# Side-chain changes in a minibinder for an anti-sigma factor antagonist

The target was an anti-sigma factor antagonist from a Lentisphaerota bacterium, possibly a single domain of the protein, and the binder had 71 residues. All structures and effects on binding came from computational prediction, and none was measured.

Target sequence: MEIITEKVGTVLKMSIKGRLVVSTTEEFKNALADAVVENQQIVLDLTEMSYIDSSGLGAMVFAQQKLSEKGGELRLAGLQPKPRIVFDITKVYRIFEIFDSVDMAIESFNSNA

Starting design: SLQEMKFLASVFEISIGGRQKVIDKLEANLDSGEKRHHLPRLQRMRSRFVLLLADAQEYIRKAEIALALNQ

A model of the two together, with the target as the first chain:
């Protein structure tokens, strides 16, 4: 699993490449914890994320909670068909704003909070 | 899976508690300033997690019944 971060204006884009599962979740959690300290607007680019399990989902929920406490937001982009099944079964799409593309997610911060 | 849904239910419970703690602090602090206007969003998100927890618990209950019937 590979994590790449890039600042786009006031937004931190965090790109996940590969599998986000129990064996890789600690690296992901650490990256999110660091990002939340310094950023209020984070987009998870899931375009190249091939799989996710409950540990990865849990990490996203906790990061969203931390951002929400600061008045920030976590938004998701590029969710692929296979990982989307996990979002559908768990119904966590109800608590995440999910965009078809990274550009749409980044632009969403320009239109409201 | 059943194990994954049980884990997520615990995550949802923790998130509900954490959000309630923030809500309690904002409601108790009469001069909290700008952060008080975030209160409705926090309450709505807490409510969404309560619904997610209920759905997860129903999934768990149904899955446990199905496992018992297949023994």
């Amino acid at each position: 699993m590979e994590i790449i971060t890039e600042k786009v204006g006031t937004v931190l884009k965090m790109s996940i490449k590969g599998r986000l599962v129990v064996s890789t979740t600690e690296e992901f959690k650490n990256a999110l914890a660091d990002a939340v300290v310094e950023n209020q607007q984070i987009v998870l680019d899931l375009t190249e994320m091939s799989y996710i399990d409950s540990s990865g989902l849990g990490a996203m929920v906790f990061a969203q909670q931390k951002l929400s406490e600061k008045g920030g937001e976590l938004r998701l982009a590029g969710l692929q068909p296979k990982p989307r099944i996990v979002f559908d079964i768990t119904k966590v799409y109800r608590i995440f704003e999910i965009f078809d593309s990274v550009d749409m997610a980044i632009e969403s911060f320009n239109s409201n909070a | 899976s059943l194990q994954e849904m049980k884990f997520l239910a615990s995550v949802f419970e923790i998130s509900i508690g954490g959000r309630q703690k923030v809500i309690d602090k904002l409601e108790a602090n009469l001069d909290s300033g700008e952060k008080r206007h975030h209160l409705p969003r926090l309450q709505r998100m807490r409510s969404r997690f309560v619904l997610l927890l209920a759905d997860a618990q129903e999934y768990i209950r149904k899955a446990e019944i199905a496992l018992a019937l297949n023994q």

The starting design rested two helices on a mostly helical surface. On binder helix 1, L8, V11, F12 and I14 covered a largely nonpolar patch including target L57, V61, F62 and V92, while S15 and R19 made hydrogen bonds nearby. On binder helix 2, M45, F49 and L52 gathered around target I95, and D55 formed a salt bridge with target R94.

Each mutant was made from the best design so far, called the parent, and compared with it. Residues belong to the binder unless marked as the target's.

## F12L/F49Y

F12L/F49Y was predicted to impair binding. In the parent, F12 had touched target V92, and F49 target V61 and I95. The mutant could not be placed reliably on the target, so neither the smaller leucine nor the added hydroxyl could be singled out.

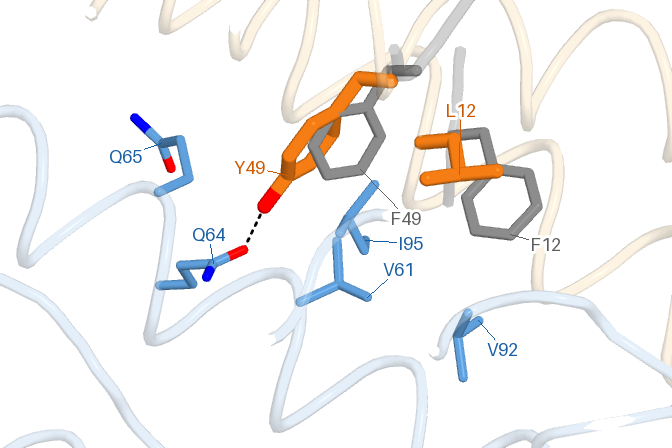
F49Y and F12L near target V61, V92 and I95, with old side chains gray, new ones orange and target residues blue. Each close-up shows one of several predicted models, with close polar atoms joined by dashes; the text goes by what most predictions agree on, which may be fewer bonds.

## G18K/F49Y

The prediction for G18K/F49Y was improved binding. K18 lay against target Q65, which glycine had only grazed. Y49 kept the ring contacts with target V61 and I95 and added a hydrogen bond to target Q64, although S15 lost its bond to target Q65. Tyrosine was evidently acceptable here, casting suspicion on F12L in the previous mutant. Both changes were carried forward.

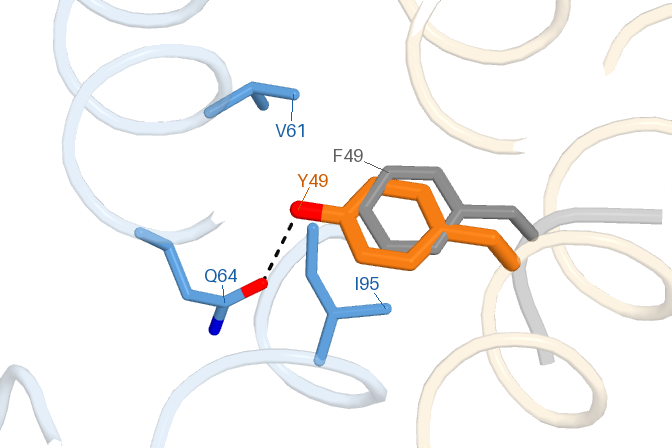
F49Y with target V61, Q64 and I95.

## M5T/M45Y

M5T/M45Y was predicted to weaken binding. The shorter T5 no longer reached target T90. Y45 hydrogen-bonded to target E73 but gave up methionine's contact with target I95, perhaps a poor exchange of nonpolar packing for a polar bond.

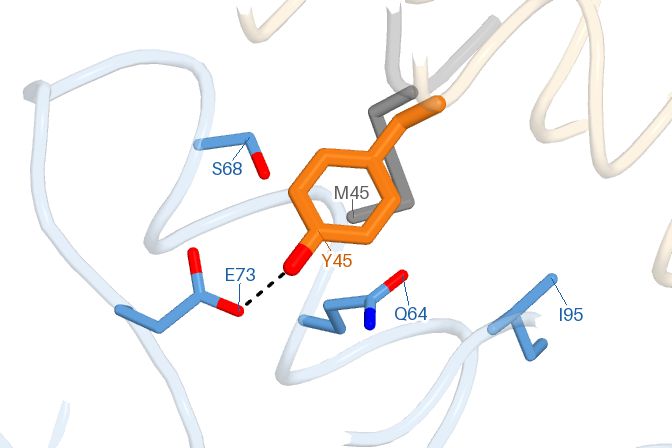
M45Y with target Q64, E73 and I95.

## F12W/R41Q/L51I

Predicted binding declined with F12W/R41Q/L51I. W12 extended from target V92 to V61 and I95, but neutral Q41 lost arginine's salt bridge to target E73 and its bond to the target G71 backbone. Position 51 remained peripheral. The larger ring may have disturbed its neighbors, since Y49 and L52 also lost some packing.

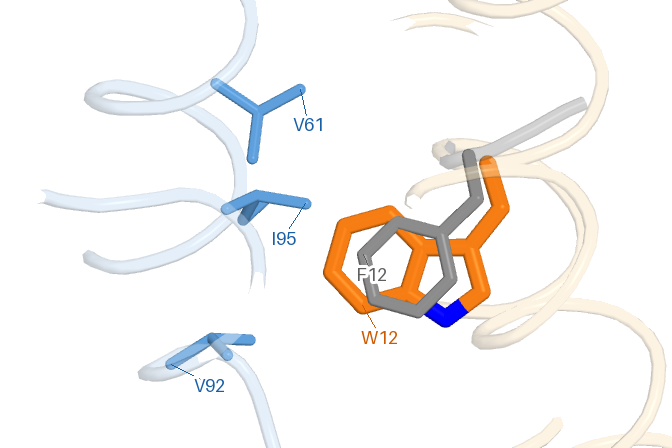
F12W with target V61, V92 and I95.

## E4I/H38A/R48Q

E4I/H38A/R48Q was expected to impair binding. I4 touched target S54 as glutamate had, and Q48, like arginine, only skirted target R94 and I95. A38 lost histidine's contact with target G71, which may have loosened helix 2, where other contacts also fell away.

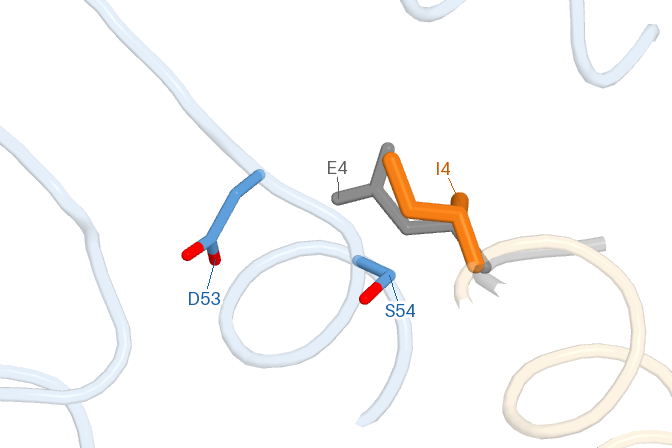
E4I with target D53 and S54.

## S10R/R19M/R48K

S10R/R19M/R48K was predicted to improve binding greatly. M19 gave up arginine's hydrogen bonds to target Q64 and S68 but stayed against target Q65. Position 10 remained outside the interface and position 48 at its margin.

S15 regained its bond to target Q65 and H38 bonded to the target E69 backbone, while Y49 lost its bond to target Q64. Uncharged methionine may have let the helices settle more favorably, though its effect was not isolated. All three changes entered the parent.

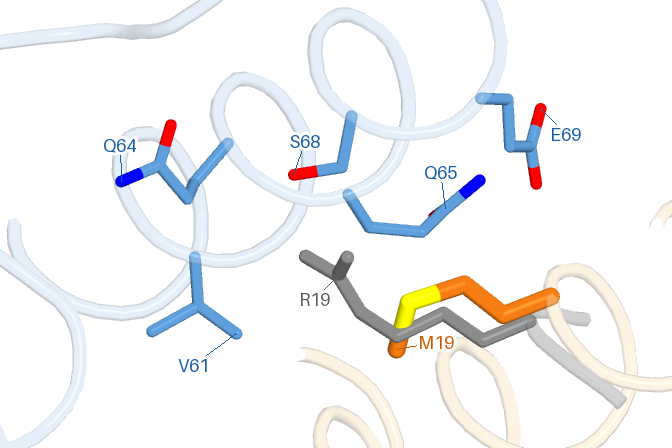
R19M with target Q64, Q65 and S68.

## V22Y/L42W/D55F

A large loss of binding was predicted for V22Y/L42W/D55F. Y22 largely left target E69, and F55 traded the salt bridge with target R94 for contact with target T90. W42 still touched target S68 and E69, but H38 lost its backbone bond, suggesting that the added bulk displaced this end of the interface.

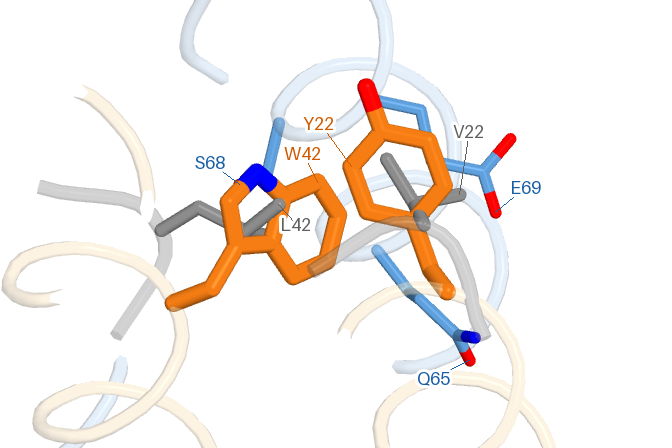
L42W and V22Y with target Q65, S68 and E69.

## S15E/L42Y

S15E/L42Y sharply impaired predicted binding. E15 kept the bond to target Q65 but brought a carboxylate against nonpolar target V61 and F62, a likely mismatch, and F12 and I14 lost their contacts with those residues. Y42 only brushed target S68 and E69, where leucine had fitted closely.

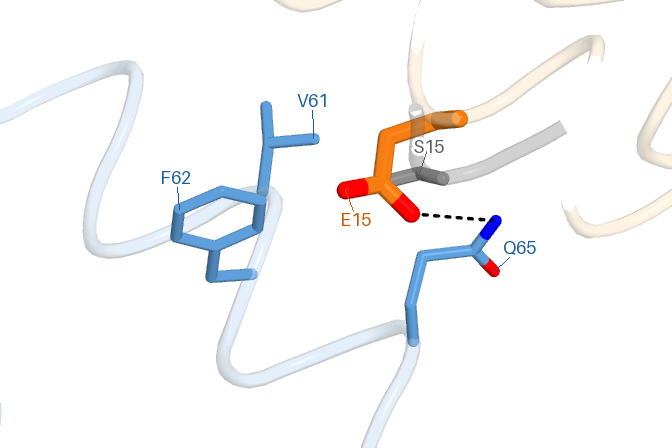
S15E with target V61, F62 and Q65.

## I14L/L42Y

I14L/L42Y was also predicted to bind much more weakly. L14 lost isoleucine's contact with target F62, and K18 shifted toward that ring from target Q65. This time Y42 stayed against target S68 and E69. The shared tyrosine was a suspect in both mutants, but neither tested it alone.

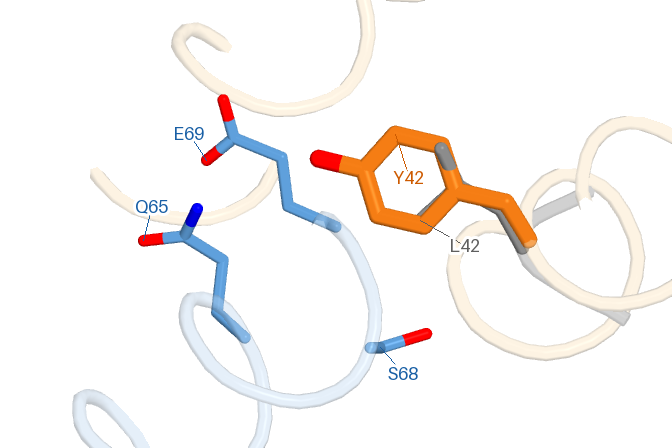
L42Y with target Q65, S68 and E69.

## I14V/L42V

With I14V/L42V, binding was predicted to weaken. Both changes shortened a nonpolar side chain: V14 fell short of target F62, and V42 left target E69 and scarcely reached S68. The original lengths probably filled these spaces better.

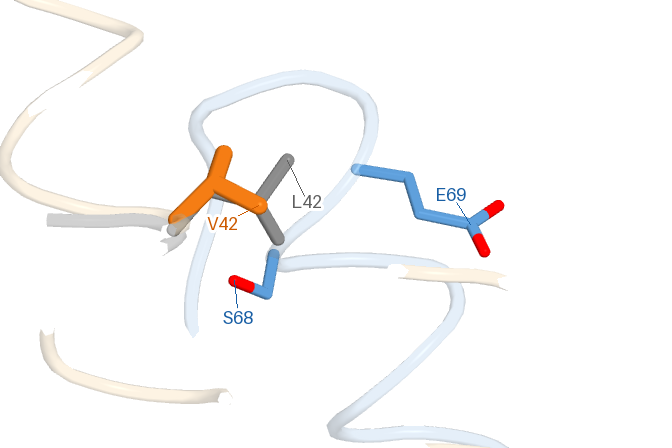
L42V with target S68 and E69.

## M19L/L42E/Y49R

M19L/L42E/Y49R was predicted to impair binding severely, and no dependable bound arrangement emerged. In the parent's geometry, E42 would face the like charge of target E69, R49 would bring charge to target V61 and I95, and branched L19 would replace methionine at target Q65. The charges were plausible but unconfirmed causes.

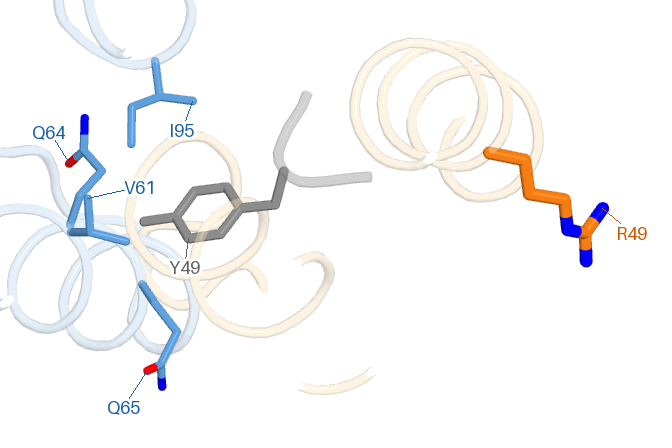
Y49R, laid onto the parent's pose, with target V61, Q65 and I95.

## L8F/V22A/R41I

L8F/V22A/R41I left predicted binding about the same. F8 kept leucine's contacts with target S54, L57 and T90, and A22 still met target E69. I41 lost the bond to the target G71 backbone, possibly offset by new polar contacts from E4 and D55. The parent was retained.

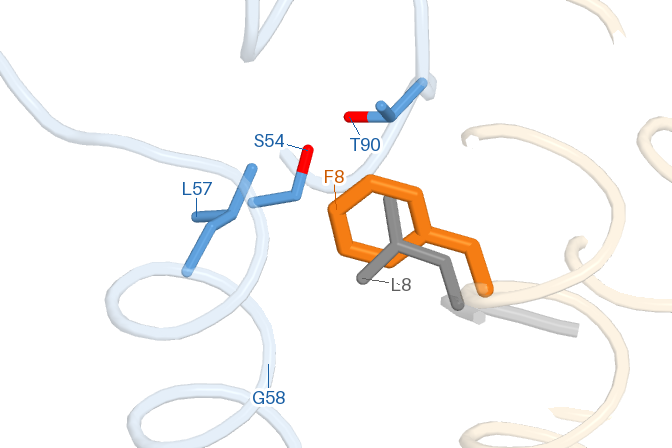
L8F with target S54, L57 and T90.

## E4S/F7S/D55W

Little change in binding was predicted for E4S/F7S/D55W. The serines largely withdrew from target S54 and S55, while removing E4's charge from beside target D53. W55 lay against target T90 and K91 without the salt bridge to target R94. That bridge thus seemed dispensable, making D55F a less likely cause of the earlier large loss. These changes were not kept.

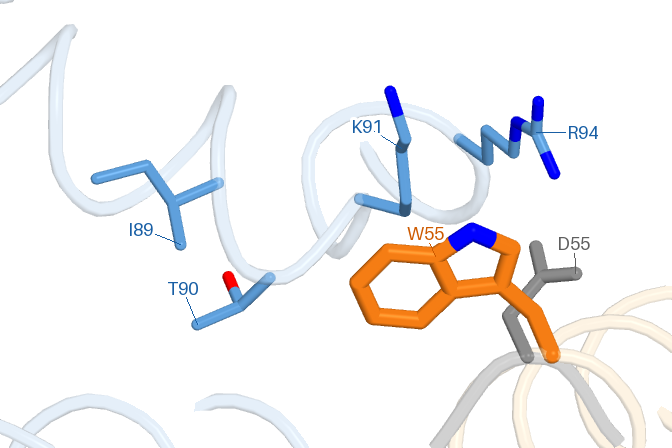
D55W with target T90, K91 and R94.

## P40R/L51Q

P40R/L51Q was predicted to improve binding. Neither residue at position 40 made lasting target contact, and Q51, like leucine, only grazed target R94. H38 gained a bond to the target S68 backbone. Replacing proline may have regularized helix 2, but direct contacts did not explain the gain. This mutant became the parent.

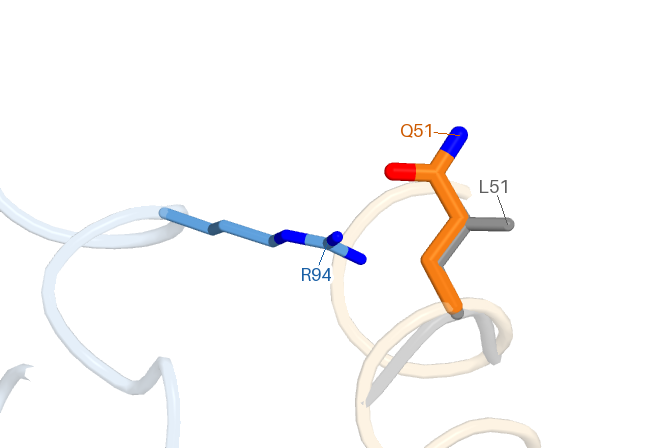
L51Q with target R94.

## V22I/L42R/M45Y

Predicted binding fell steeply with V22I/L42R/M45Y. I22 stayed against target E69, but R42 made little contact with target S68 or E69 despite the latter's opposite charge. Y45 bonded to target Q64 and again left target I95. H38 lost its backbone bonds, consistent with a poorly seated helix 2.

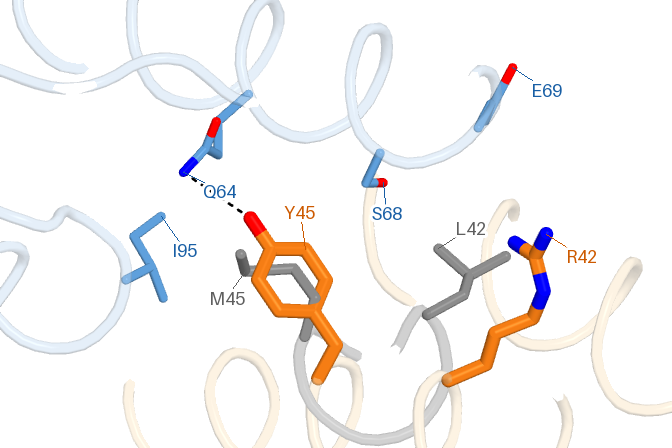
M45Y and L42R with target Q64, S68, E69 and I95.

## E4T/M19H

E4T/M19H was predicted to impair binding. T4 preserved contact with target S54, and H19 remained against target Q65 while adding a bond to target S68. However, S15 lost its bond to target Q65 and L42 its packing on target S68, so the ring may have competed with its neighbors.

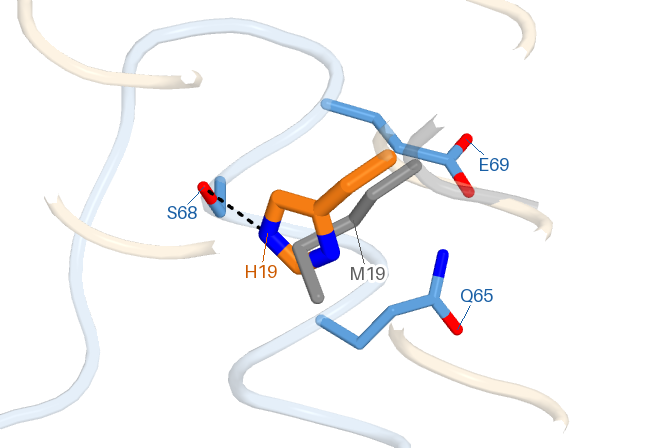
M19H with target Q65, S68 and E69.

## H38R/R41K/Q51K

H38R/R41K/Q51K had no clear effect on predicted binding. R38 kept the bond to the target E69 backbone but left target S68 and K70. K41 lost the salt bridge to target E73 while bonding to the backbone of target G71 and G72, and K51 pointed clear of the interface. Other hydrogen-bond donors apparently sufficed here. The parent stayed in place.

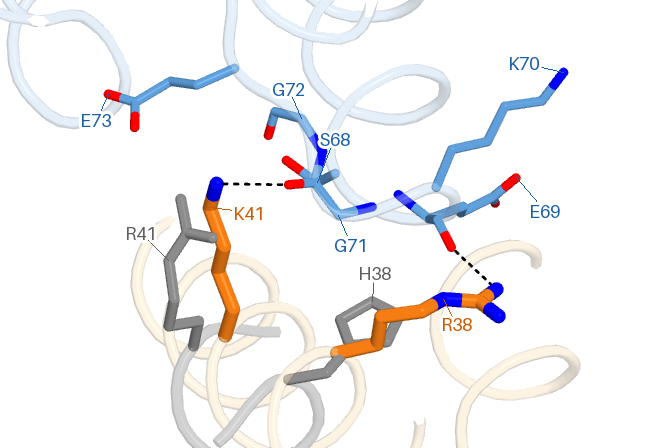
H38R and R41K with target E69, G71, G72 and E73.

## K18Y/R41Y/Y49M

K18Y/R41Y/Y49M was predicted to impair binding strongly. Y18 still touched target Q65, while Y41 exchanged arginine's polar contacts for packing on target S68. M49 preserved tyrosine's packing but, lacking a hydroxyl, lost its bonds to the backbone of target V61 and Q65. That loss may have contributed, as may crowding by the new rings.

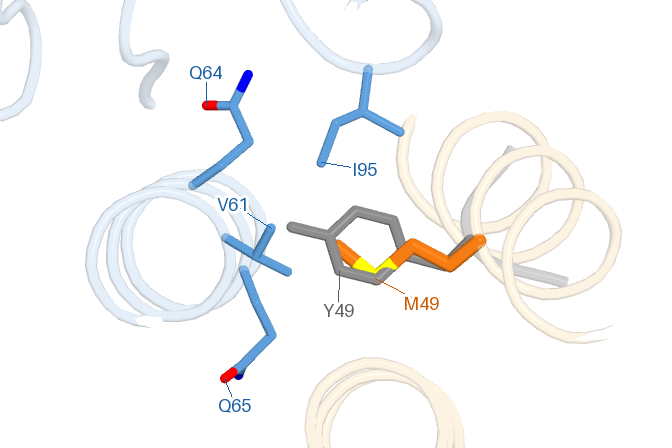
Y49M with target V61, Q65 and I95.

## The resulting design

The best design overall was the P40R/L51Q mutant, carrying S10R/G18K/R19M/P40R/R48K/F49Y/L51Q relative to the start. It was predicted to bind far better than the starting design, with a confidently modelled interface.

Final sequence: SLQEMKFLARVFEISIGKMQKVIDKLEANLDSGEKRHHLRRLQRMRSKYVQLLADAQEYIRKAEIALALNQ

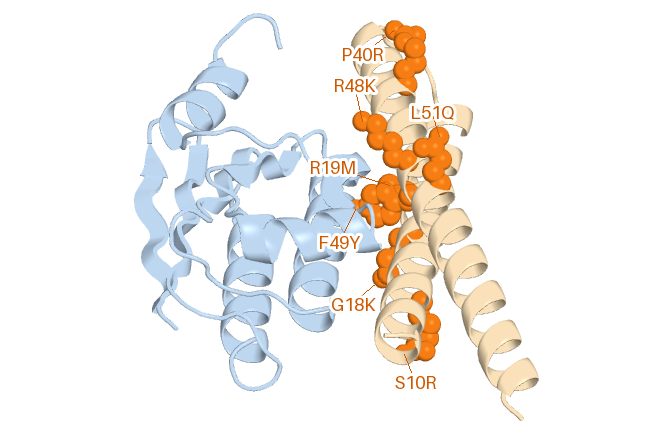
The whole final complex, with the target pale blue, the binder pale orange and side chains that differ from the start as orange spheres.

## What the predictions favor

Because changes came in groups, these preferences are inferences. The predictions favor nonpolar cover over target L57, V61, F62, V92 and I95, supplied by L8, V11, F12, I14, M45 and L52. Y49 combines such packing with backbone hydrogen bonds. Around target Q65, they favor small, polar S15 beside flexible K18 and M19.

Against target S68 and E69, leucine appears best at position 42: every mutant with a larger, smaller or charged residue there had weaker predicted binding. Hydrogen-bond donors at 38 and 41 suit the target backbone from S68 to G72, and a helix-compatible residue may be preferable to proline at 40.

Positions 4, 7 and 55 appear more tolerant, and position 8 can accommodate phenylalanine. The predictions argue against charge near target V61 and F62, replacing F12 or I14, and tyrosine at 45. An added hydrogen bond seems a poor bargain when it costs the neighboring packing.